The target is a SWIM-type domain-containing protein from Sulfolobaceae.

Target sequence: MSSNQTNRLLLKARRVVKEGRFVSLTLNDALFRIFIYIGRNNDYILNLNFCSCSFYIFNVVLRGKYDFCYHVLGLKYALEKDQITKIELYADDFKEILTEIYAYGKSLKLRRILNKVES

Starting nanobody (VHH), numbered sequentially along the chain: EVQLVESGGGLVQPGRSLTLSCAASGFSVSENLAGWYRQAPGKQRELVAAISSRSTIYADSVKGRFTISRDNAKNSIYLQMNSLRPEDTALYYCAKLVTVTLNGKIRLVVLYWGQGTQVTVSS

This is the structural model for those sequences.
């Protein structure tokens, strides 16, 4: 991965952190949590070593051209700056959100929660 | 599928007591965060009390006078309102909540509202 490729990813990662696109879902005050990136049309499940987005699969896993996607970089910055929206959920709502992301690529329930926070 | 049905509102004199009930369906009150909000005429809805498996929260204006509780067998939550004052007059709503934290600030977000029950405290 070249320094120019790295700089482009860093700029985009910083922008999406400022846009507030990183969410953690925490189950029942448990230590278990997952991170979600809120895209325009899709939600991506991710951690510091993986993202479900097509850029990660295509350019990191298959071609090996990049070391990470900007979502993973963005998550790192969001964690360091405490700029993650944390939602504490119980099992039914947690399962519904994950099911919606798996089945439809995004969760309308999650977006409804986030819209209520912003208004 | 989620429904919240309030009951128990009415007209009472200052200093008297009233118990509100909320029957929940579509989720378990024992496994969720739920509570009561109220809206006085011309004012915004405000949190009155909330209950989870671990804790309770009360608005400062009702602490010591109001008690939230739940009955897991009936899948219901209750609001015991003692020493009622005219300023407690409002439409009272049952709600299912989630907790959202951003930048160290904790917020309660309402996912579902009930229809409301009127409480009027007047001489």
């Amino acid at each position: 991965m070249s320094s120019n490729q790295t700089n482009r990813l860093l700029l985009k990662a910083r922008r999406v952190v400022k846009e507030g696109r990183f969410v953690s879902l925490t189950l029942n005050d448990a230590l278990f949590r997952i991170f979600i990136y809120i895209g325009r049309n899709n939600d991506y499940i991710l951690n510091l070593n993986f993202c479900s987005c097509s850029f990660y699969i295509f350019n990191v896993v298959l071609r090996g051209k990049y070391d990470f996607c900007y979502h993973v970089l963005g998550l790192k910055y969001a964690l360091e700056k405490d700029q993650i929206t944390k939602i504490e959920l119980y099992a039914d709502d947690f399962k519904e959100i994950l099911t919606e992301i798996y089945a439809y690529g995004k969760s309308l329930k999650l977006r409804r929660i986030l819209n209520k926070v912003e208004s | 599928e989620v429904q919240l049905v309030e009951s128990g509102g009415g007209l009472v004199q200052p200093g008297r007591s009233l118990t509100l009930s909320c029957a929940a369906s579509g989720f378990s009150v024992s496994e969720n965060l739920a509570g009561w909000y109220r809206q006085a005429p011309g004012k915004q809805r405000e949190l009155v009390a909330a209950i989870s498996s671990r804790s309770t929260i009360y608005a400062d204006s009702v602490k010591g006078r109001f008690t939230i509780s739940r009955d897991n067998a009936k899948n219901s939550i209750y609001l015991q309102m003692n020493s009622l004052r005219p300023e407690d007059t409002a439409l009272y709503y049952c709600a299912k909540l989630v907790t959202v934290t951003l930048n160290g600030k904790i917020r309660l977000v309402v996912l579902y509202w009930g229809q409301g029950t009127q409480v009027t405290v007047s001489s």

All structures and binding outcomes described here are computed, and none has been measured.

## Mutant 1: V100F

The first parent, meaning the best design so far, is the starting nanobody. V100F replaces its CDR3 Val100, which rests against target Ile87 and Val117. When this swap is applied, binding is predicted to weaken sharply. The mutant cannot be placed reliably on the target, so there are no new contacts to read. The ring is probably too large for the space between the target's strand and helix. The parent is kept.

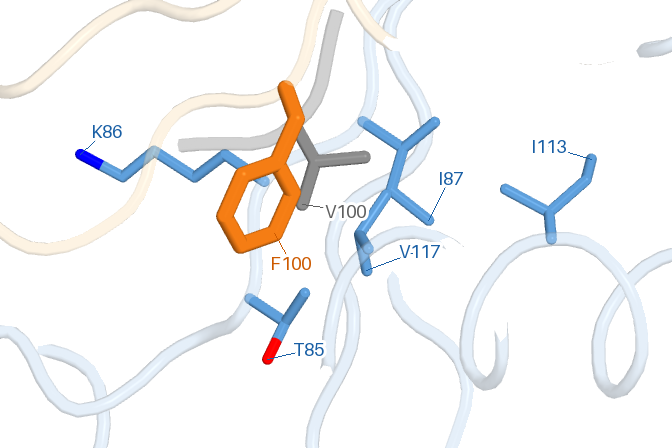
V100F is shown with the old side chain in gray, the new one in orange, and target residues including Ile87, Ile113 and Val117 in blue. Only one of the repeated predictions is pictured each time, with dashes for its possible hydrogen bonds; the description keeps to bonds found in a majority of the models.

## Mutant 2: L102R

L102R changes a CDR3 leucine that only grazes target Ile84 and Thr85. The modelled interaction is essentially undisturbed by the swap. Arg102 lies against target Thr85 and hydrogen-bonds to it, and binder Lys96 no longer sits near the like charge of target Lys109. The cost of ordering a flexible arginine may offset these gains. The parent stays.

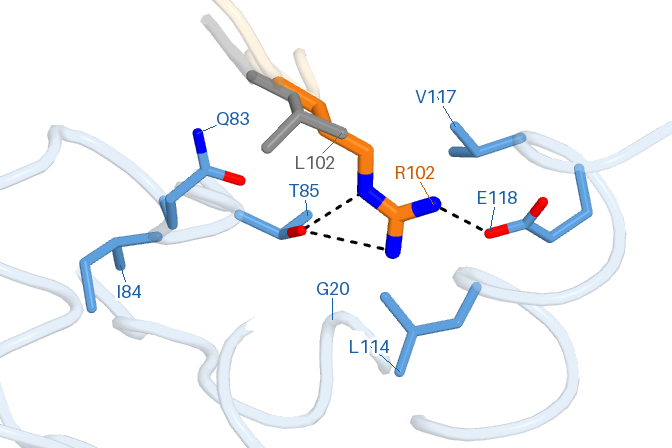
L102R is shown with target residues including Ile84, Thr85, Val117 and Glu118.

## Mutant 3: G104R

G104R adds a side chain to a CDR3 glycine in marginal contact with target Asp82. Under this swap, predicted binding is about the same. Arg104 forms a salt bridge with target Asp82, but an ion pair at the rim of an interface competes with water and may add little. The swap is not retained.

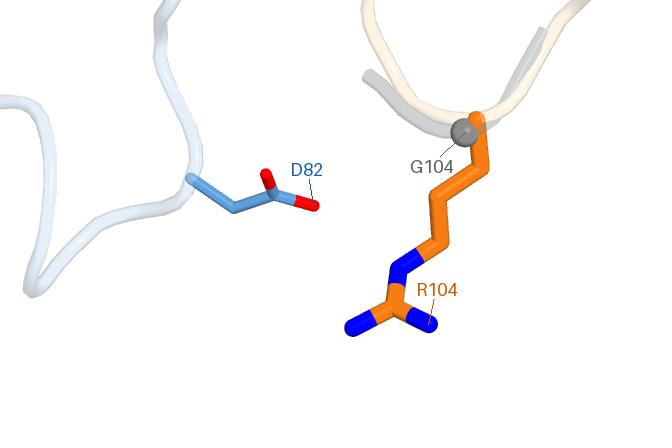
G104R is shown with target Asp82.

## Mutant 4: V100I/Y112W

V100I/Y112W enlarges two CDR3 residues: Val100, which contacts target Ile87 and Val117, and Tyr112, which leans on target Arg112. Under the pair, the computed affinity moves steeply downward. Ile100 keeps the valine's partners, whereas Trp112 has no stable contact with the target. Crowding at position 100, the lost contact at 112 or both could be responsible. The parent is kept.

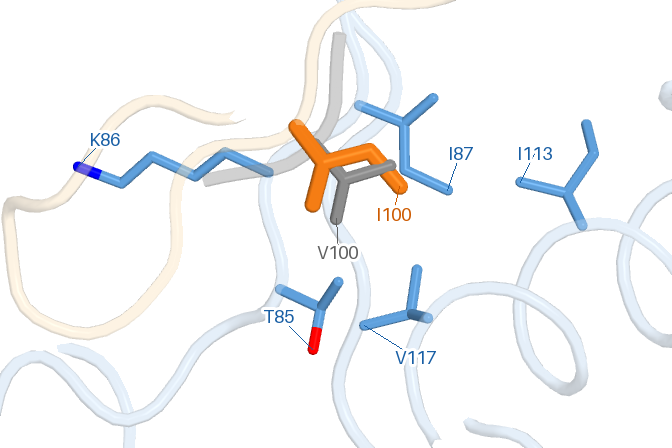
V100I is shown with target residues including Ile87, Ile113 and Val117.

## Mutant 5: L33P/L102R

L33P/L102R replaces CDR1 Leu33, which brushes target Tyr90, and CDR3 Leu102, which brushes target Ile84 and Thr85. The predicted direction for binding is upward. Pro33 and nearby binder Glu31 both settle against target Tyr90, while Arg102 again contacts and hydrogen-bonds to target Thr85. Because L102R alone is neutral, the gain points to the proline, at least alongside Arg102. Its rigid ring may hold CDR1 in a shape that fits the tyrosine. This mutant becomes the parent.

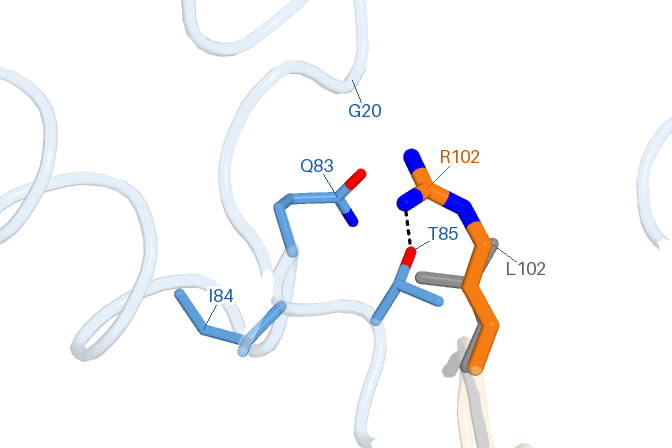
L102R is shown with target Gly20, Gln83, Ile84 and Thr85.

## Mutant 6: R107V

R107V removes a CDR3 arginine that touches target Val117 and hydrogen-bonds to its backbone. When the swap is applied, binding is expected to strengthen. Val107 makes no lasting target contact, but binder Arg102 now reaches target Val117, and binder Val109 meets target Ile113. Removing the long side chain may let the rest of the loop sit closer to the helix. R107V is carried forward in the new parent.

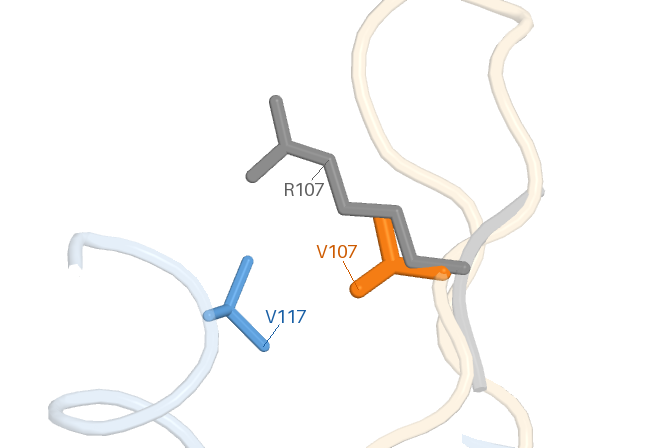
R107V is shown with target Val117.

## Mutant 7: R102K

In this parent, binder Arg102 hydrogen-bonds to target Thr85, lies against Thr85 and Val117, and forms a salt bridge with Glu118. R102K leaves the modelled interaction about as it was. Lys102 retains only the salt bridge, and binder Leu111 gains contact with target Lys109. The arginine's other contacts therefore seem dispensable. The parent keeps Arg102.

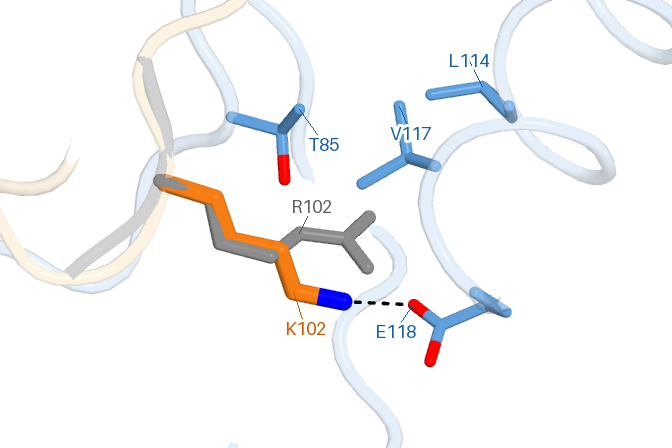
R102K is shown with target Thr85, Leu114, Val117 and Glu118.

## Mutant 8: N32F/T99R

N32F/T99R alters CDR1 Asn32, which touches target Tyr90, and CDR3 Thr99, which lies against target Glu88 and shares a backbone hydrogen bond with it. Under these swaps, predicted binding is worse. The old contacts persist, Phe32 also reaches target Asp93, and Arg99 adds a salt bridge with target Glu88. Binder Arg102, however, loses target Val117. A nonpolar ring may deprive the aspartate of water, though neither swap can be blamed individually. Both are dropped.

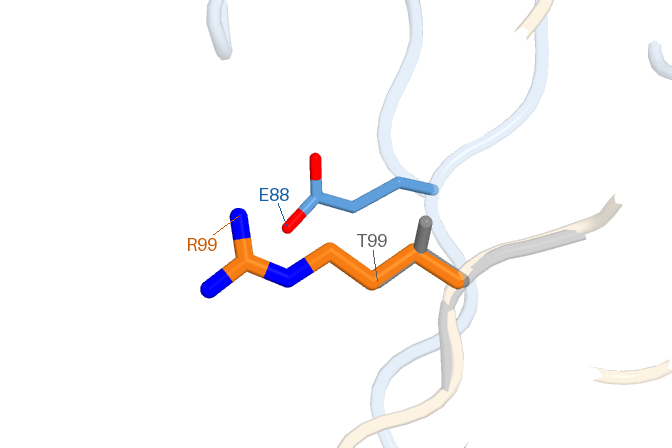
T99R is shown with target Glu88.

## Mutant 9: V110Y

V110Y replaces a CDR3 valine whose backbone hydrogen-bonds to target Lys116. Under this swap, the predicted affinity moves downward. Tyr110 keeps that bond and also rests against the lysine, and binder Val98 gains contact with target Leu89. These contacts do not explain the decline. The parent is unchanged.

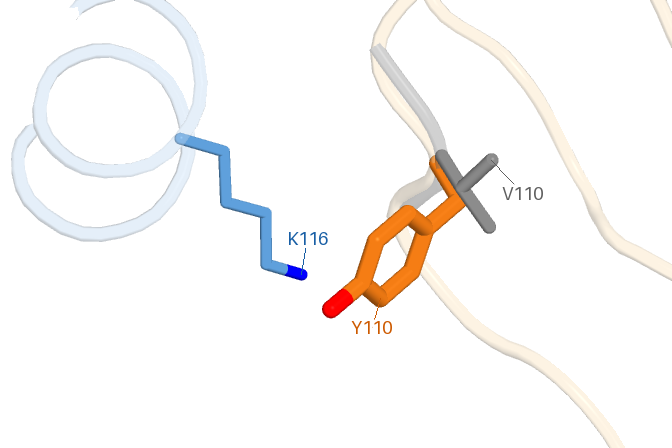
V110Y is shown with target Lys116.

## Mutant 10: V100F/R102Q

V100F/R102Q changes binder Val100, set against target Ile87 and Val117, and binder Arg102, which engages target Thr85, Val117 and Glu118. The direction of computed binding is sharply downward. No dependable bound arrangement emerges. Glutamine gives up the charge that pairs with Glu118, but V100F alone has the same effect on the starting design, so the ring is probably sufficient cause. Neither swap is kept.

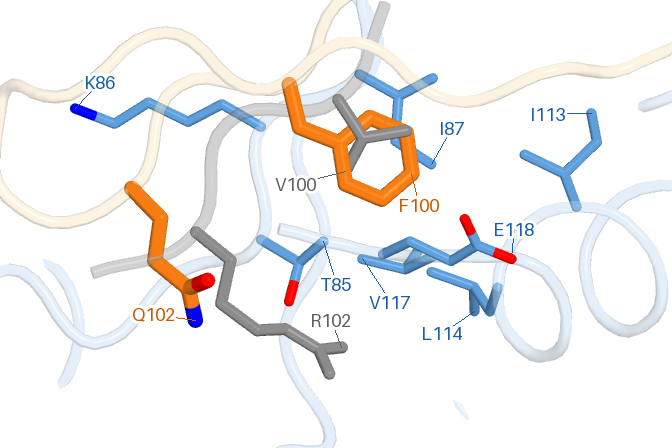
V100F/R102Q is shown with target residues including Thr85, Ile87, Val117 and Glu118.

## Mutant 11: N32E

N32E puts a negative charge where CDR1 Asn32 touches target Tyr90. When it is applied, binding is predicted to persist roughly unchanged. Glu32 still touches the tyrosine but sits close to the like charge of target Asp93. Elsewhere, binder Val98 meets target Leu89, and binder Tyr112 hydrogen-bonds to target Lys109, which may balance the repulsion. The parent stays.

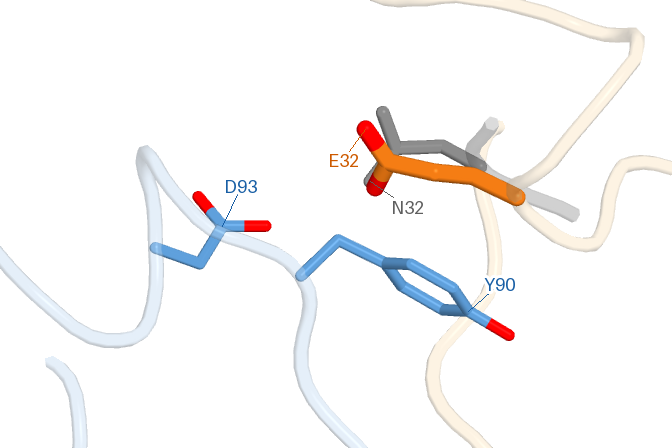
N32E is shown with target Tyr90 and Asp93.

## Mutant 12: P33L/T56I

P33L/T56I restores leucine at CDR1 Pro33, which sits against target Tyr90, and replaces CDR2 Thr56, which has no consistent target contact. Due to these swaps, the modelled interaction is undermined. Leu33 still meets the tyrosine, but binder Glu31 loses it, and Ile56 remains without a steady partner. This agrees with proline organizing CDR1, although an effect of T56I cannot be excluded. The parent is kept.

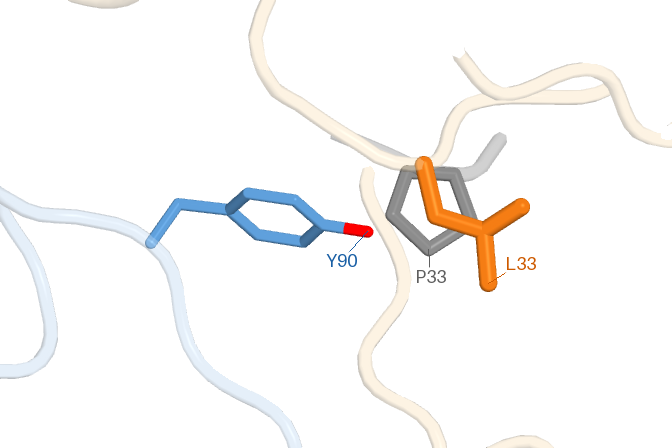
P33L is shown with target Tyr90.

## Mutant 13: T101H

T101H replaces a CDR3 threonine that pairs with target Lys86 through a backbone hydrogen bond. Under this swap, predicted binding is better. His101 preserves the bond, lies against target Lys86 and Glu88, and hydrogen-bonds to Glu88. Alternate residues of a strand point the same way, so the flat, polar ring appears well placed to span both side chains. This mutant becomes the parent.

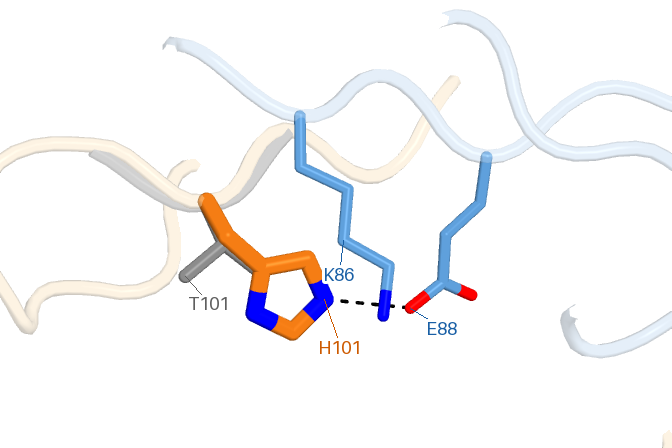
T101H is shown with target Lys86 and Glu88.

## Mutant 14: Y112E

Y112E changes a CDR3 tyrosine that now only skims target Lys109 and Arg112. Under this swap, the computed affinity hardly moves. Glu112 forms no stable contact despite the positive charges nearby, which suggests that the position contributes little in this parent. The swap is not retained.

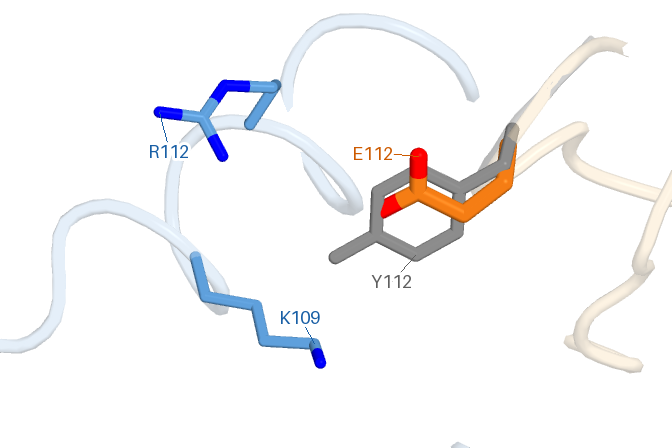
Y112E is shown with target Lys109 and Arg112.

## Mutant 15: V100M/H101K

V100M/H101K replaces binder Val100, in contact with target Ile87 and Val117, and binder His101, which spans target Lys86 and Glu88. Predicted binding heads steeply downward. Met100 touches target Thr85 and Ile87 but not Val117, and Lys101 keeps only the backbone bond. Binder Thr99 loses its packing with target Glu88, and binder Arg102 its salt bridge with target Glu118. New contacts with target Leu89, Leu114 and Glu118 suggest a shifted loop, to which either swap could contribute. The parent stays.

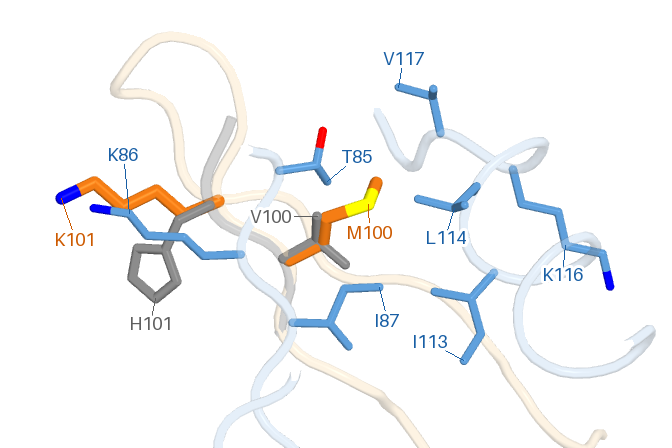
V100M/H101K is shown with target residues including Thr85, Lys86, Ile87 and Val117.

## Mutant 16: V98F

V98F enlarges a CDR3 valine that rests on target Ile113. When the swap is applied, binding is expected to weaken greatly. Phe98 reaches target Ile87, Leu89, Ile113, Lys116 and Val117. However, binder Glu31, Thr99 and Val100 lose their packing with target Tyr90, Glu88 and Ile87, respectively, and binder Lys96 approaches the like charge of target Lys109. The ring probably acts as a wedge, gaining contacts at its neighbors' expense. It is not kept.

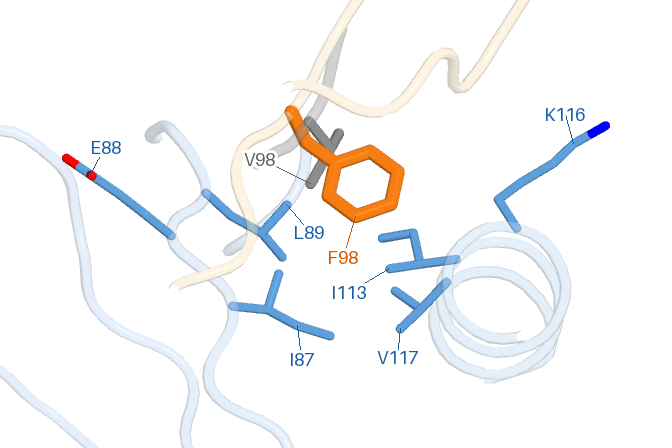
V98F is shown with target residues including Ile87, Leu89, Ile113, Lys116 and Val117.

## Mutant 17: N32S/V98L

N32S/V98L changes binder Asn32, beside target Tyr90, and binder Val98, on target Ile113. Due to the pair, the modelled interaction is severely undermined. Both new residues keep those partners, but binder His101 no longer lies against target Lys86, and binder Val109 loses target Ile113. The longer leucine may displace CDR3, though its effect is not separated from that of N32S. The parent is unchanged.

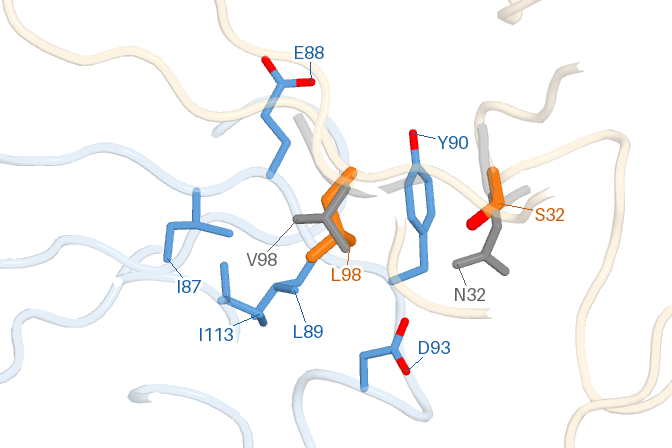
N32S/V98L is shown with target residues including Leu89, Tyr90, Asp93 and Ile113.

## Mutant 18: V98I

V98I adds one carbon to binder Val98, which contacts target Ile113. Under this swap, predicted binding is worse. Ile98 keeps that contact and adds target Leu89, so the contacts alone do not account for the loss. Together with the phenylalanine and leucine mutants, the result suggests that valine already fills the available space. The parent is kept.

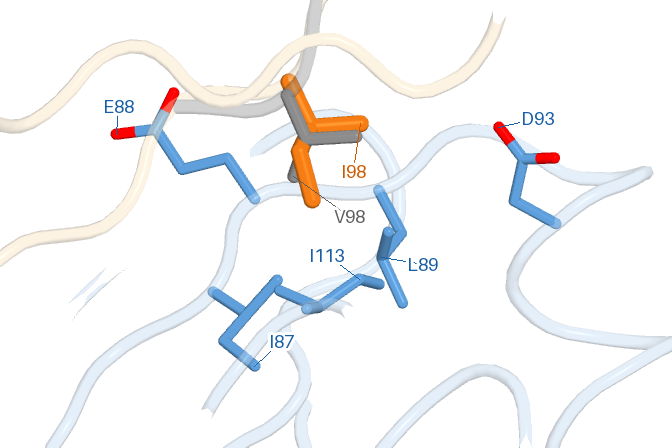
V98I is shown with target residues including Ile87, Leu89 and Ile113.

## Overall result

The highest-ranked design is mutant 13, which carries L33P/T101H/L102R/R107V. It is predicted to bind far better than the starting nanobody, and its interface is modelled with confidence.

Final sequence: EVQLVESGGGLVQPGRSLTLSCAASGFSVSENPAGWYRQAPGKQRELVAAISSRSTIYADSVKGRFTISRDNAKNSIYLQMNSLRPEDTALYYCAKLVTVHRNGKIVLVVLYWGQGTQVTVSS

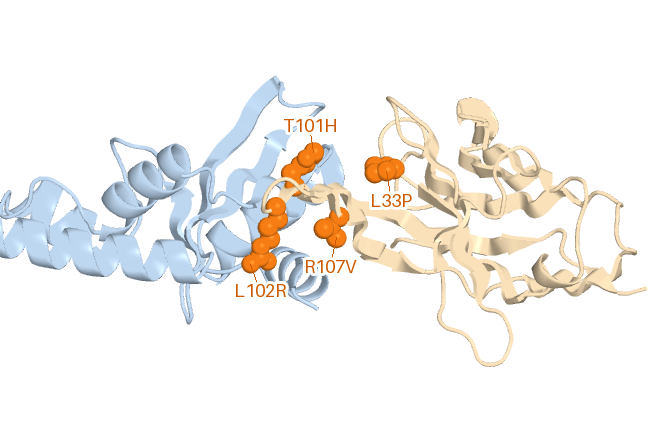
The final complex is shown with the target in pale blue, the binder in pale orange, and the side chains changed by L33P/T101H/L102R/R107V as orange spheres.

## What the predictions favor

The predictions favor a CDR3 that pairs with the target's strand, through backbone hydrogen bonds from binder positions 99 and 101 to target Glu88 and Lys86. Histidine suits position 101, where it also engages both of those side chains. Binder Val98, Val100, Val109 and Leu111 cover the nonpolar patch of target Ile87, Ile113 and Val117. Positions 98 and 100 appear to need a compact valine, since every mutant with a larger residue at either ranks lower.

Around this core, binder Glu31, Asn32 and Pro33 gather on target Tyr90, with proline preferred to leucine at 33. Salt bridges link binder Arg54 to target Asp29 and Glu88, binder Lys96 to target Asp93, and binder Arg102 to target Glu118, although lysine serves about equally at 102. Valine is favored over arginine at binder position 107 and over tyrosine at 110.

Adding charge at binder positions 104 or 112 brings no predicted gain, and extra contacts alone are a poor guide to the outcome. The main thing to avoid is added bulk in the closely fitted core, especially an aromatic ring at binder position 98 or 100.